Researcher: Which surface of the target does this minibinder cover?

Modeller: It lies across a sheet, an adjoining helix and nearby loops of a bacterial protein containing a Phage-Barnase-EndoU-ColicinE5/D-RelE like nuclease 2 domain. All structures and binding effects here are computed, not measured.

Researcher: The target sequence is: MEFTKSISGKEIRLTFKQWFHIIESHDYMGGNIEKVMETISSPDYIIKGIKGELIAIKHYHNTNIGEKCCVVVYKEEEKEGFIITAFFTSKPETIRKGGVVWQKQKLE

The 66-residue starting binder is: MTPEEIVELKAKENPNYTALYYFEPDDYLDIFLWFEDKKTGSKSYIQYTFDKKTSKLVDRYEYKDN

The two are predicted to dock like this:
């Protein structure tokens, strides 16, 4: 069981069962658990999903499959949360749900 | 068939689940369905992953939150 802290300060869990499922769905994610955790703790922006889930997105110039954005779908509850899935994409702009609810400041 | 039509089709195949959303990470289509059991408070997701180049199912997974 792995934990990371979201930008709202909640502990977000990833069980080993869920991590193995992510790899089964998207095999290139193998070896990238640290990027998944970092995308939650230090995203570029967060989109709100339809049922209140959150979608954290972070750009990586170099991954095992090239330049990609890491996308992590997770849910926050009152005290904690959990990761639903994760993947890489070259087209993060196609993710259009309930709009951007948080964005990293880029001024400095 | 559009991703929206596929999502609705999969929701019909899982009658307690509702269509939630989909993602298209590069050449894949990830479809999510949602269920909440109001009596127990149990919540679950079903994820389908399709390879869009081959039109084949890569994986189907059900996640339950306790």
């Amino acid at each position: 069981m792995e934990f990371t802290k979201s930008i709202s300060g909640k502990e977000i869990r990833l069980t080993f069962k869920q991590w193995f499922h992510i790899i089964e769905s998207h095999d290139y994610m193998g070896g990238n658990i640290e990027k998944v955790m970092e995308t939650i703790s230090s995203p570029d922006y967060i989109i709100k999903g339809i049922k209140g889930e959150l979608i954290a997105i972070k750009h990586y110039h170099n991954t095992n499959i090239g330049e990609k954005c890491c996308v992590v779908v997770y849910k926050e509850e009152e005290k904690e949360g959990f990761i639903i899935t994760a993947f890489f994409t070259s087209k993060p702009e196609t993710i259009r749900k309930g709009g951007v609810v948080w964005q990293k400041q880029k001024l400095e | 068939m559009t991703p929206e039509e596929i999502v609705e089709l999969k929701a019909k195949e899982n009658p307690n689940y509702t269509a939630l959303y989909y993602f298209e990470p590069d050449d894949y289509l990830d479809i999510f369905l949602w269920f909440e059991d109001k009596k127990t408070g149990s919540k679950s997701y079903i994820q389908y992953t399709f390879d869009k180049k081959t039109s084949k199912l890569v994986d189907r997974y059900e996640y339950k939150d306790n």

Mutations are always the binder's, and the residues they contact are the target's. Round one is Asp26Lys/Tyr45Arg. Loop residue Asp26 pairs with Lys68, touches Thr89 and hydrogen-bonds to Ser90; Tyr45, on strand three, rests against Ile84.

Modeller: The pair is predicted to be deleterious, with no reliable placement. Lysine probably repels Lys68, though either mutation could be responsible.

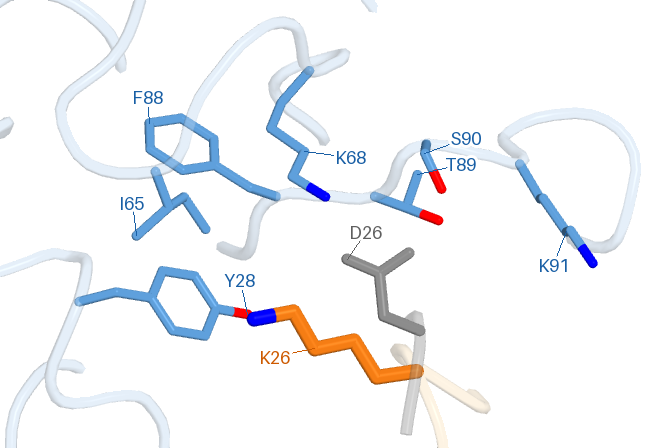
Asp26Lys near target Lys68 and Ser90, with the old side chain gray, the new one orange and target residues blue. In every panel, a dashed line is a polar contact in that particular model; the text follows the consensus of the predictions, so the two can differ.

Researcher: And Leu20Arg/Asp65Met? Leu20, on strand one, touches Lys51. Loop residue Asp65 pairs with Arg13 and meets Phe82, near the similarly charged Glu77.

Modeller: Roughly neutral in the prediction, so the starting binder remains the parent sequence. Arg20 grazes Ile50, and Met65 keeps Phe82. Losing an attraction and a repulsion together may even out.

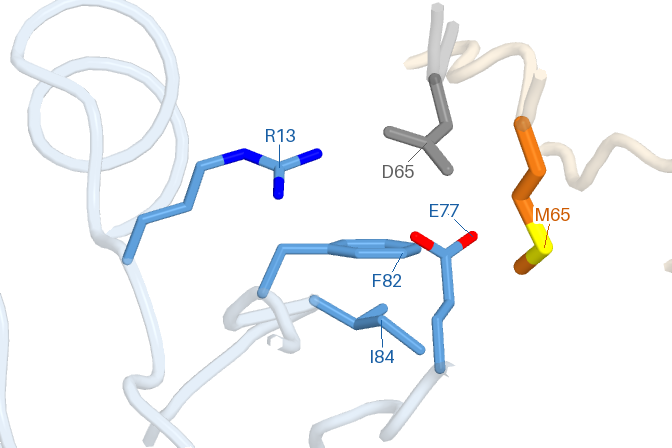
Asp65Met beside target Arg13, Glu77 and Phe82.

Researcher: What about Tyr21Glu/Phe32Leu? Tyr21 lies against Glu53 and Lys97; Phe32, on strand two, covers Ile84 and Thr85.

Modeller: The calculation strongly favors it, and it becomes the parent sequence. Glu21 meets Ile50, and Leu32 keeps Ile84. Smaller side chains may seat better, but the contacts hardly explain the gain, especially with Glu21 near the negative Glu53.

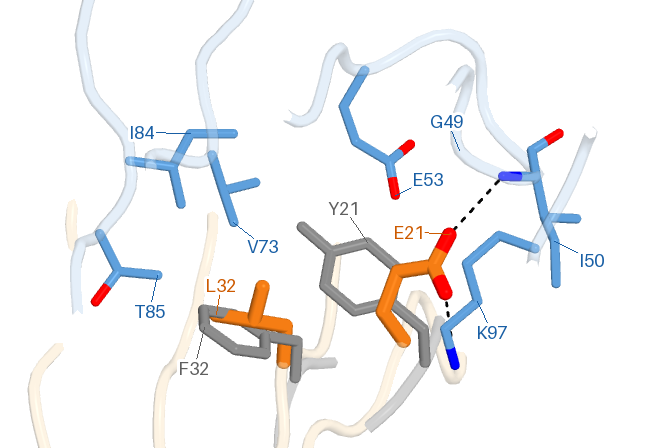
Tyr21Glu/Phe32Leu with target Ile50, Glu53 and Ile84.

Researcher: Next is Phe23Val/Tyr45Asp/Asp65Ser. Phe23, on strand one, nestles among Ile55, Val73, Phe87 and Ile95. Tyr45 now touches Phe82 and Ile84, and Asp65 still pairs with Arg13.

Modeller: It comes out far behind, without a dependable binding mode. Shrinking Phe23 and putting charge against Ile84 could both spoil hydrophobic packing.

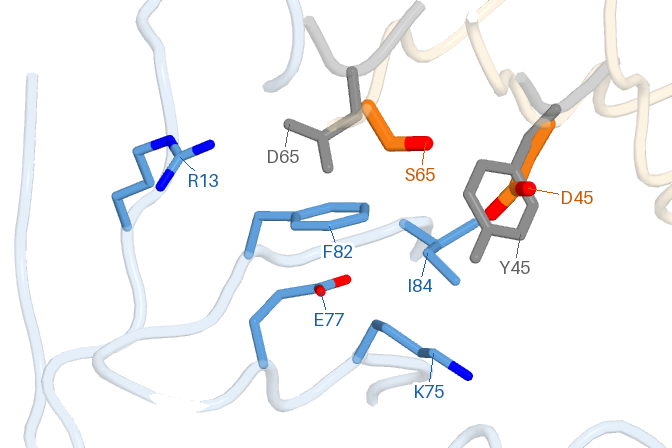
Asp65Ser/Tyr45Asp overlaid on the parent sequence's pose, near target Arg13, Phe82 and Ile84.

Researcher: How does Leu32Tyr/Tyr45Met/Tyr61His fare? Leu32 and Tyr45 share Ile84; Tyr61, on strand four, hydrogen-bonds to Gln18 and leans on His21.

Modeller: It is heavily disfavored. The modelled complex is too uncertain to show which mutation matters.

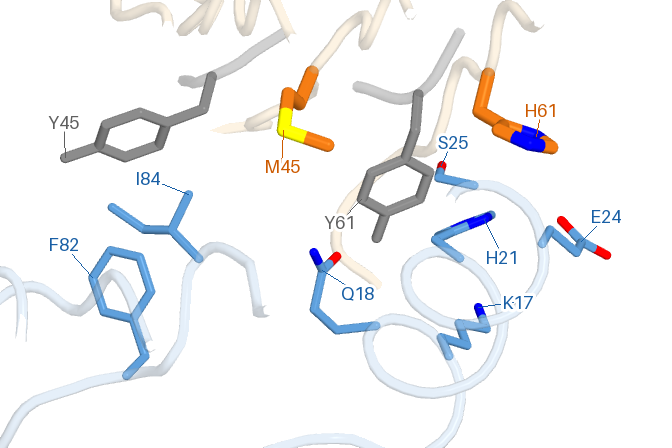
Tyr61His/Tyr45Met near target Gln18, His21 and Ile84.

Researcher: And Glu21Tyr/Pro25Ile/Tyr28Leu? The old residues touch Ile50, Phe87 and His26, respectively.

Modeller: Far behind in the prediction, with no clear docking position. Replacing proline may loosen the binder's loop, but that effect is not isolated.

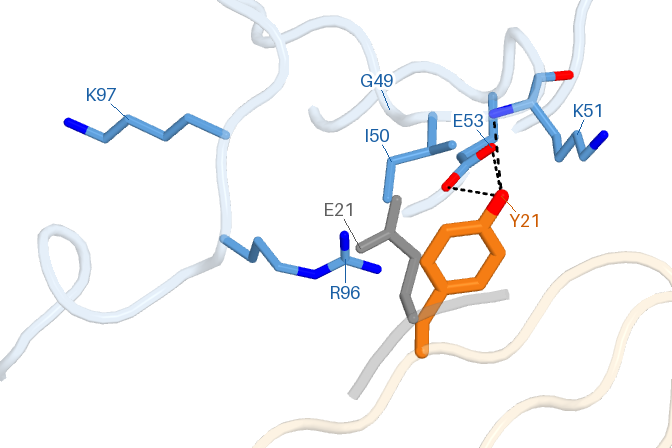
Glu21Tyr near target Ile50, Glu53 and Lys97.

Researcher: Consider Leu20Gly/Phe23Glu/Leu32Pro. Leu20 contacts Lys51 and Glu53, Phe23 occupies its hydrophobic patch, and Leu32 meets Ile84.

Modeller: That is predicted to be severely deleterious, and its placement is unresolved. Glycine and proline tend to destabilize strands, and glutamate probably suits that greasy patch poorly.

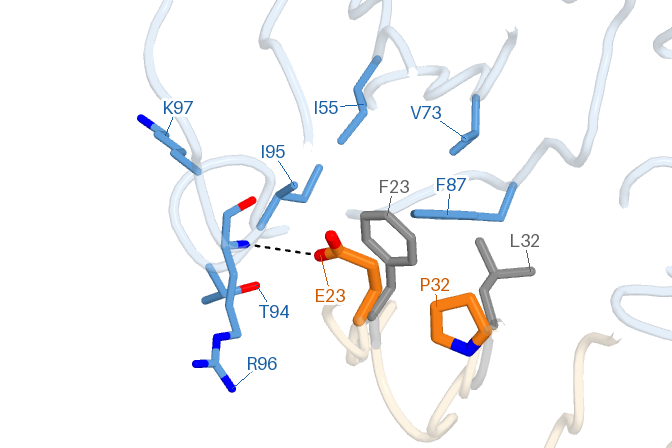
Phe23Glu/Leu32Pro with target Ile55, Val73, Phe87 and Ile95.

Researcher: What of Glu21Arg/Lys43Glu/Asp59Ser? Glu21 sits near Glu53. Lys43, on strand three, touches Lys75 and pairs with Glu77. Asp59, on strand four, hydrogen-bonds to Ser25 beside Glu24.

Modeller: It comes out far ahead and is carried forward. Arg21 reaches Ile55, Glu43 forms a salt bridge with Lys75, and Ser59 keeps the Ser25 bond. Relieving repulsion at Glu24 plausibly helps, though the three cannot be separated.

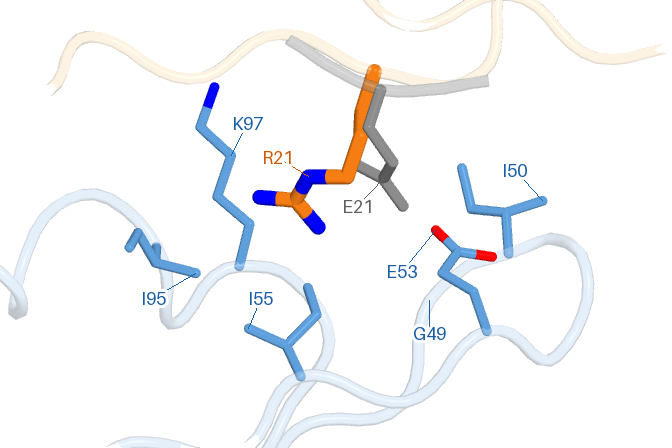
Glu21Arg among target Ile50, Glu53 and Ile55.

Researcher: Then Arg21Glu/Tyr63Lys/Asp65Tyr? Arg21 touches Ile55, Tyr63 lies against Gln18 and Phe82, and Asp65 sits by Arg13, Glu77 and Phe82.

Modeller: This is predicted to be beneficial and becomes the parent sequence. Glu21 returns to Ile50, Lys63 only brushes its neighbors, and Tyr65 covers Lys75 and Phe82. Binder Tyr22 and Phe23 engage target Lys97, while the Glu43 salt bridge disappears. Aromatic packing in place of an acid near Glu77 may contribute.

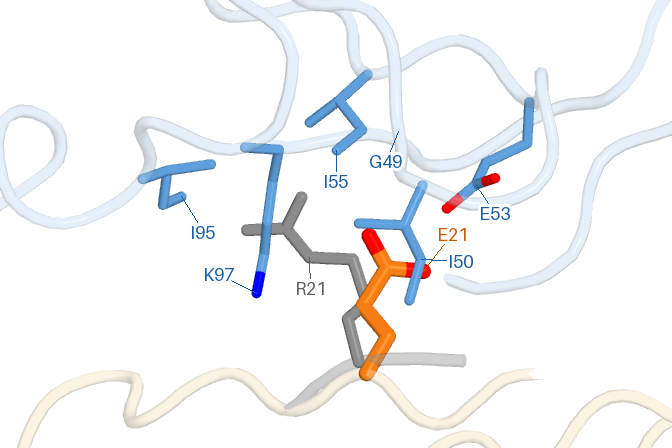
Arg21Glu with target Ile50, Glu53 and Ile55.

Researcher: Round ten is Tyr22Trp/Gln47Asn. Tyr22 makes a backbone hydrogen bond to Lys97; Gln47, on strand three, bonds to His21 and Thr85.

Modeller: The calculation disfavors it. Trp22 holds no lasting contact, and Asn47 merely skims Ile84 and Thr85. The shorter amide probably cannot span glutamine's partners.

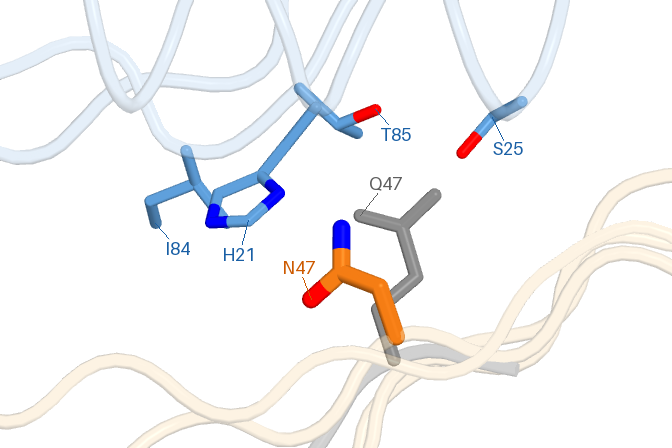
Gln47Asn near target His21, Ile84 and Thr85.

Researcher: And Phe23Met/Asp30Pro/Glu36Asp? Phe23 sits in its patch; on strand two, Asp30 hydrogen-bonds to His26 and Glu36 pairs with Lys51.

Modeller: It falls far behind, with no trustworthy arrangement. A proline within the strand and the missing aromatic ring are both plausible causes.

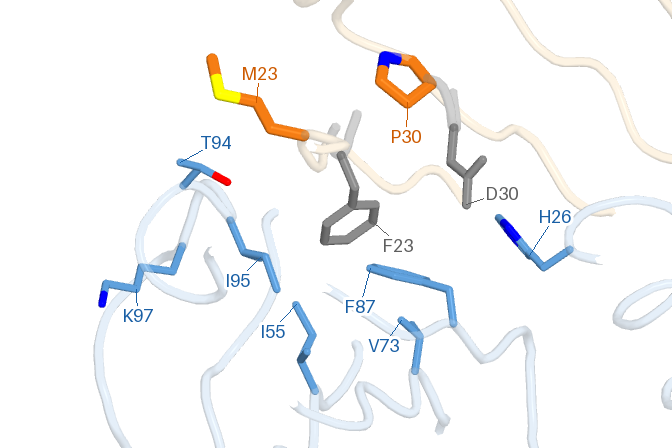
Phe23Met/Asp30Pro with target His26, Ile55 and Phe87.

Researcher: What happens with Ala19Gly/Tyr28Phe/Gln47Arg? Ala19 touches Ile50 and Lys51, binder Tyr28 meets target His26 and Tyr28, and Gln47 links His21 and Thr85.

Modeller: The prediction is strongly unfavorable. Gly19 scarcely reaches Ile50, and Phe28 retains only His26. Arg47 bonds instead to Ser25 and the Ile84 backbone, while binder Tyr61 loses its Gln18 bond. The new bonds apparently do not repay the losses.

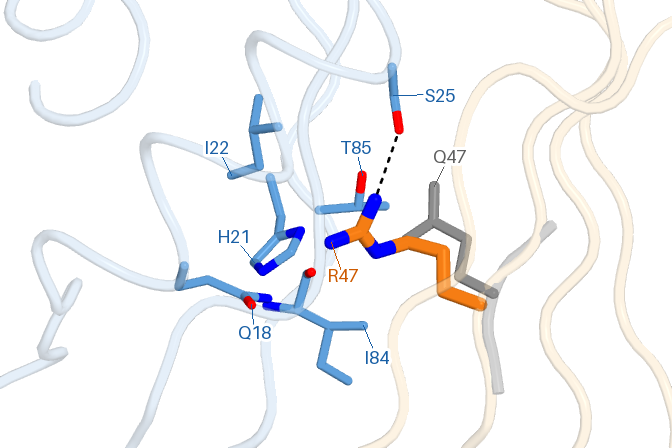
Gln47Arg among target His21, Ser25, Ile84 and Thr85.

Researcher: How about Glu21Val/Asp26Val? Glu21 rests on Ile50, and Asp26 holds Lys68 and Ser90.

Modeller: Sharply disfavored, and the binder's position is uncertain. Valine can supply neither aspartate's salt bridge nor its side-chain hydrogen bonds, which may explain the drop.

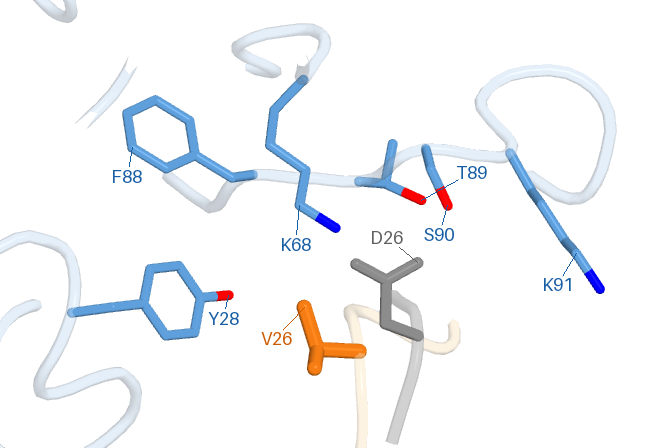
Asp26Val beside target Lys68, Thr89 and Ser90.

Researcher: And Glu21Tyr/Phe23Leu? Glu21 touches Ile50; Phe23 contacts Ile55, Val73, Phe87, Ile95 and Lys97.

Modeller: It lands far behind in the prediction. Tyr21 adds a hydrogen bond to Glu53, but Leu23 keeps only Phe87 and Ile95. Leucine probably underfills the patch, although tyrosine may also carry a cost.

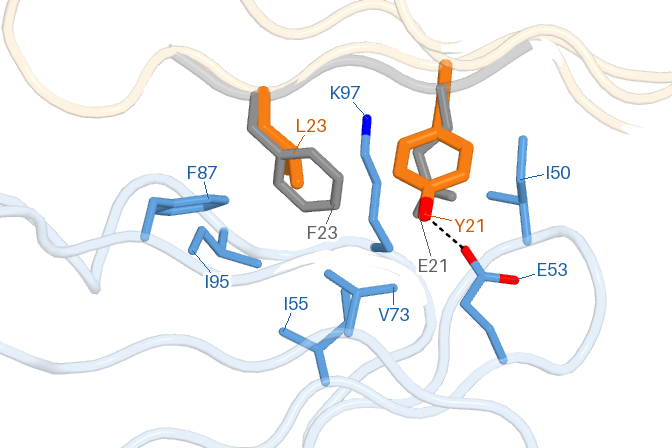
Phe23Leu/Glu21Tyr with target Glu53, Ile55, Val73 and Phe87.

Researcher: Take Tyr28Ser/Trp34Arg/Lys63His. On strand two, binder Tyr28 meets target His26 and Tyr28, and Trp34 spans Lys51, Glu53 and Ile84. Lys63 grazes Gln18 and Phe82.

Modeller: That is predicted to be highly deleterious. His63 bonds to Gln18, but Ser28 hardly reaches His26 and Arg34 finds no stable partner. Losing two aromatic surfaces likely outweighs the added bond.

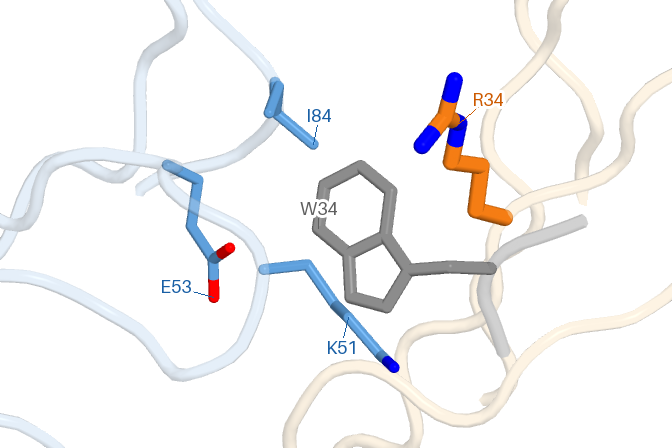
Trp34Arg near target Lys51, Glu53 and Ile84.

Researcher: What about Glu21Asp/Asp26Phe/Asp30Pro? Glu21 meets Ile50, Asp26 engages Lys68 and Ser90, and Asp30 bonds to His26.

Modeller: The calculation strongly disfavors it and settles on no convincing complex. Lost polar contacts and a distorted strand could each contribute.

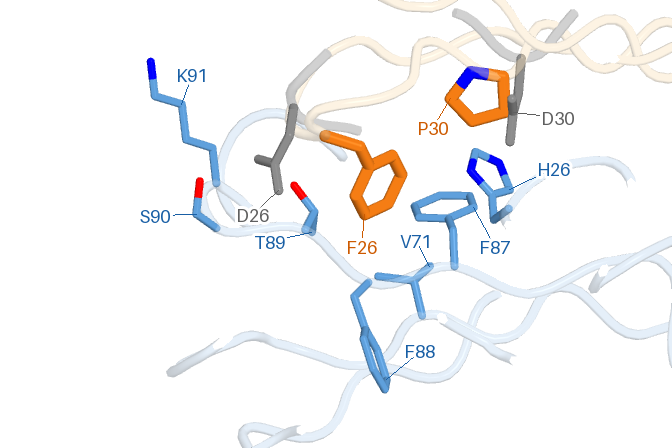
Asp26Phe/Asp30Pro overlaid on the parent sequence's pose, near target His26, Thr89 and Ser90.

Researcher: And Thr18Tyr/Ala19Ile/Thr49Tyr? Thr18 brushes Lys51, Ala19 sits against Ile50 and Lys51, and Thr49, on strand three, hydrogen-bonds to Ser25.

Modeller: It comes out far behind. Tyr18 leans on Lys51 and Tyr49 bonds to His26, but Ile19 loses steady contact and binder Tyr28 leaves His26. The added bulk may displace existing packing.

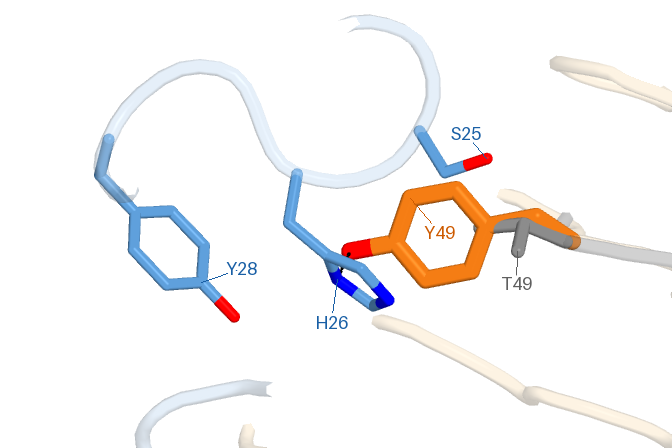
Thr49Tyr beside target Ser25, His26 and Tyr28.

Researcher: Which design leads overall?

Modeller: The one from round nine, carrying Tyr21Glu/Phe32Leu/Lys43Glu/Asp59Ser/Tyr63Lys/Asp65Tyr. It is far ahead of the start in the prediction, with a confidently modelled interface. Its sequence is: MTPEEIVELKAKENPNYTALEYFEPDDYLDILLWFEDKKTGSESYIQYTFDKKTSKLVSRYEKKYN

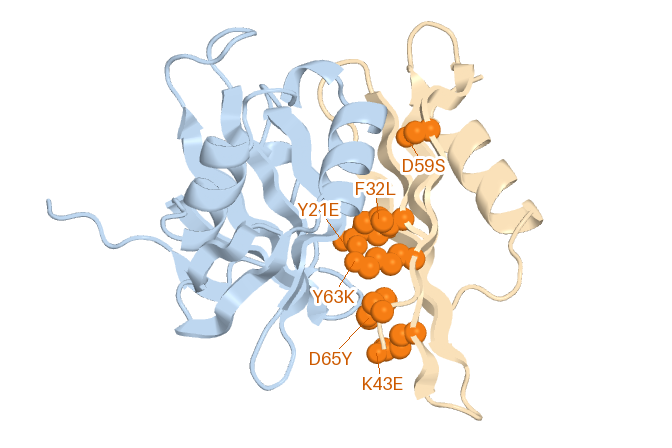
The whole final complex, with the target pale blue, the binder pale orange and side chains that differ from the start as orange spheres.

Researcher: So what does this target want from a binder?

Modeller: Mutations came in groups, so individual roles are inferred. The predictions favor Phe23 filling the patch around target Ile55, Val73, Phe87 and Ile95, and the acidic Asp26 facing Lys68 and Ser90. They favor binder Leu32, Trp34 and Tyr45 packed around Ile84, binder Tyr28 and Asp30 against His26, and Gln47's long amide between His21 and Thr85. Uncharged Ser59 and Tyr65 appear to suit the neighborhoods of target Glu24 and Glu77, while binder position 21 accommodates either glutamate or arginine.

The predictions disfavor designs that put proline in strand two, replace Phe23 or Asp26, strip the aromatic rings from binder positions 28, 34 or 45, or add bulk at its Ala19 and Thr49.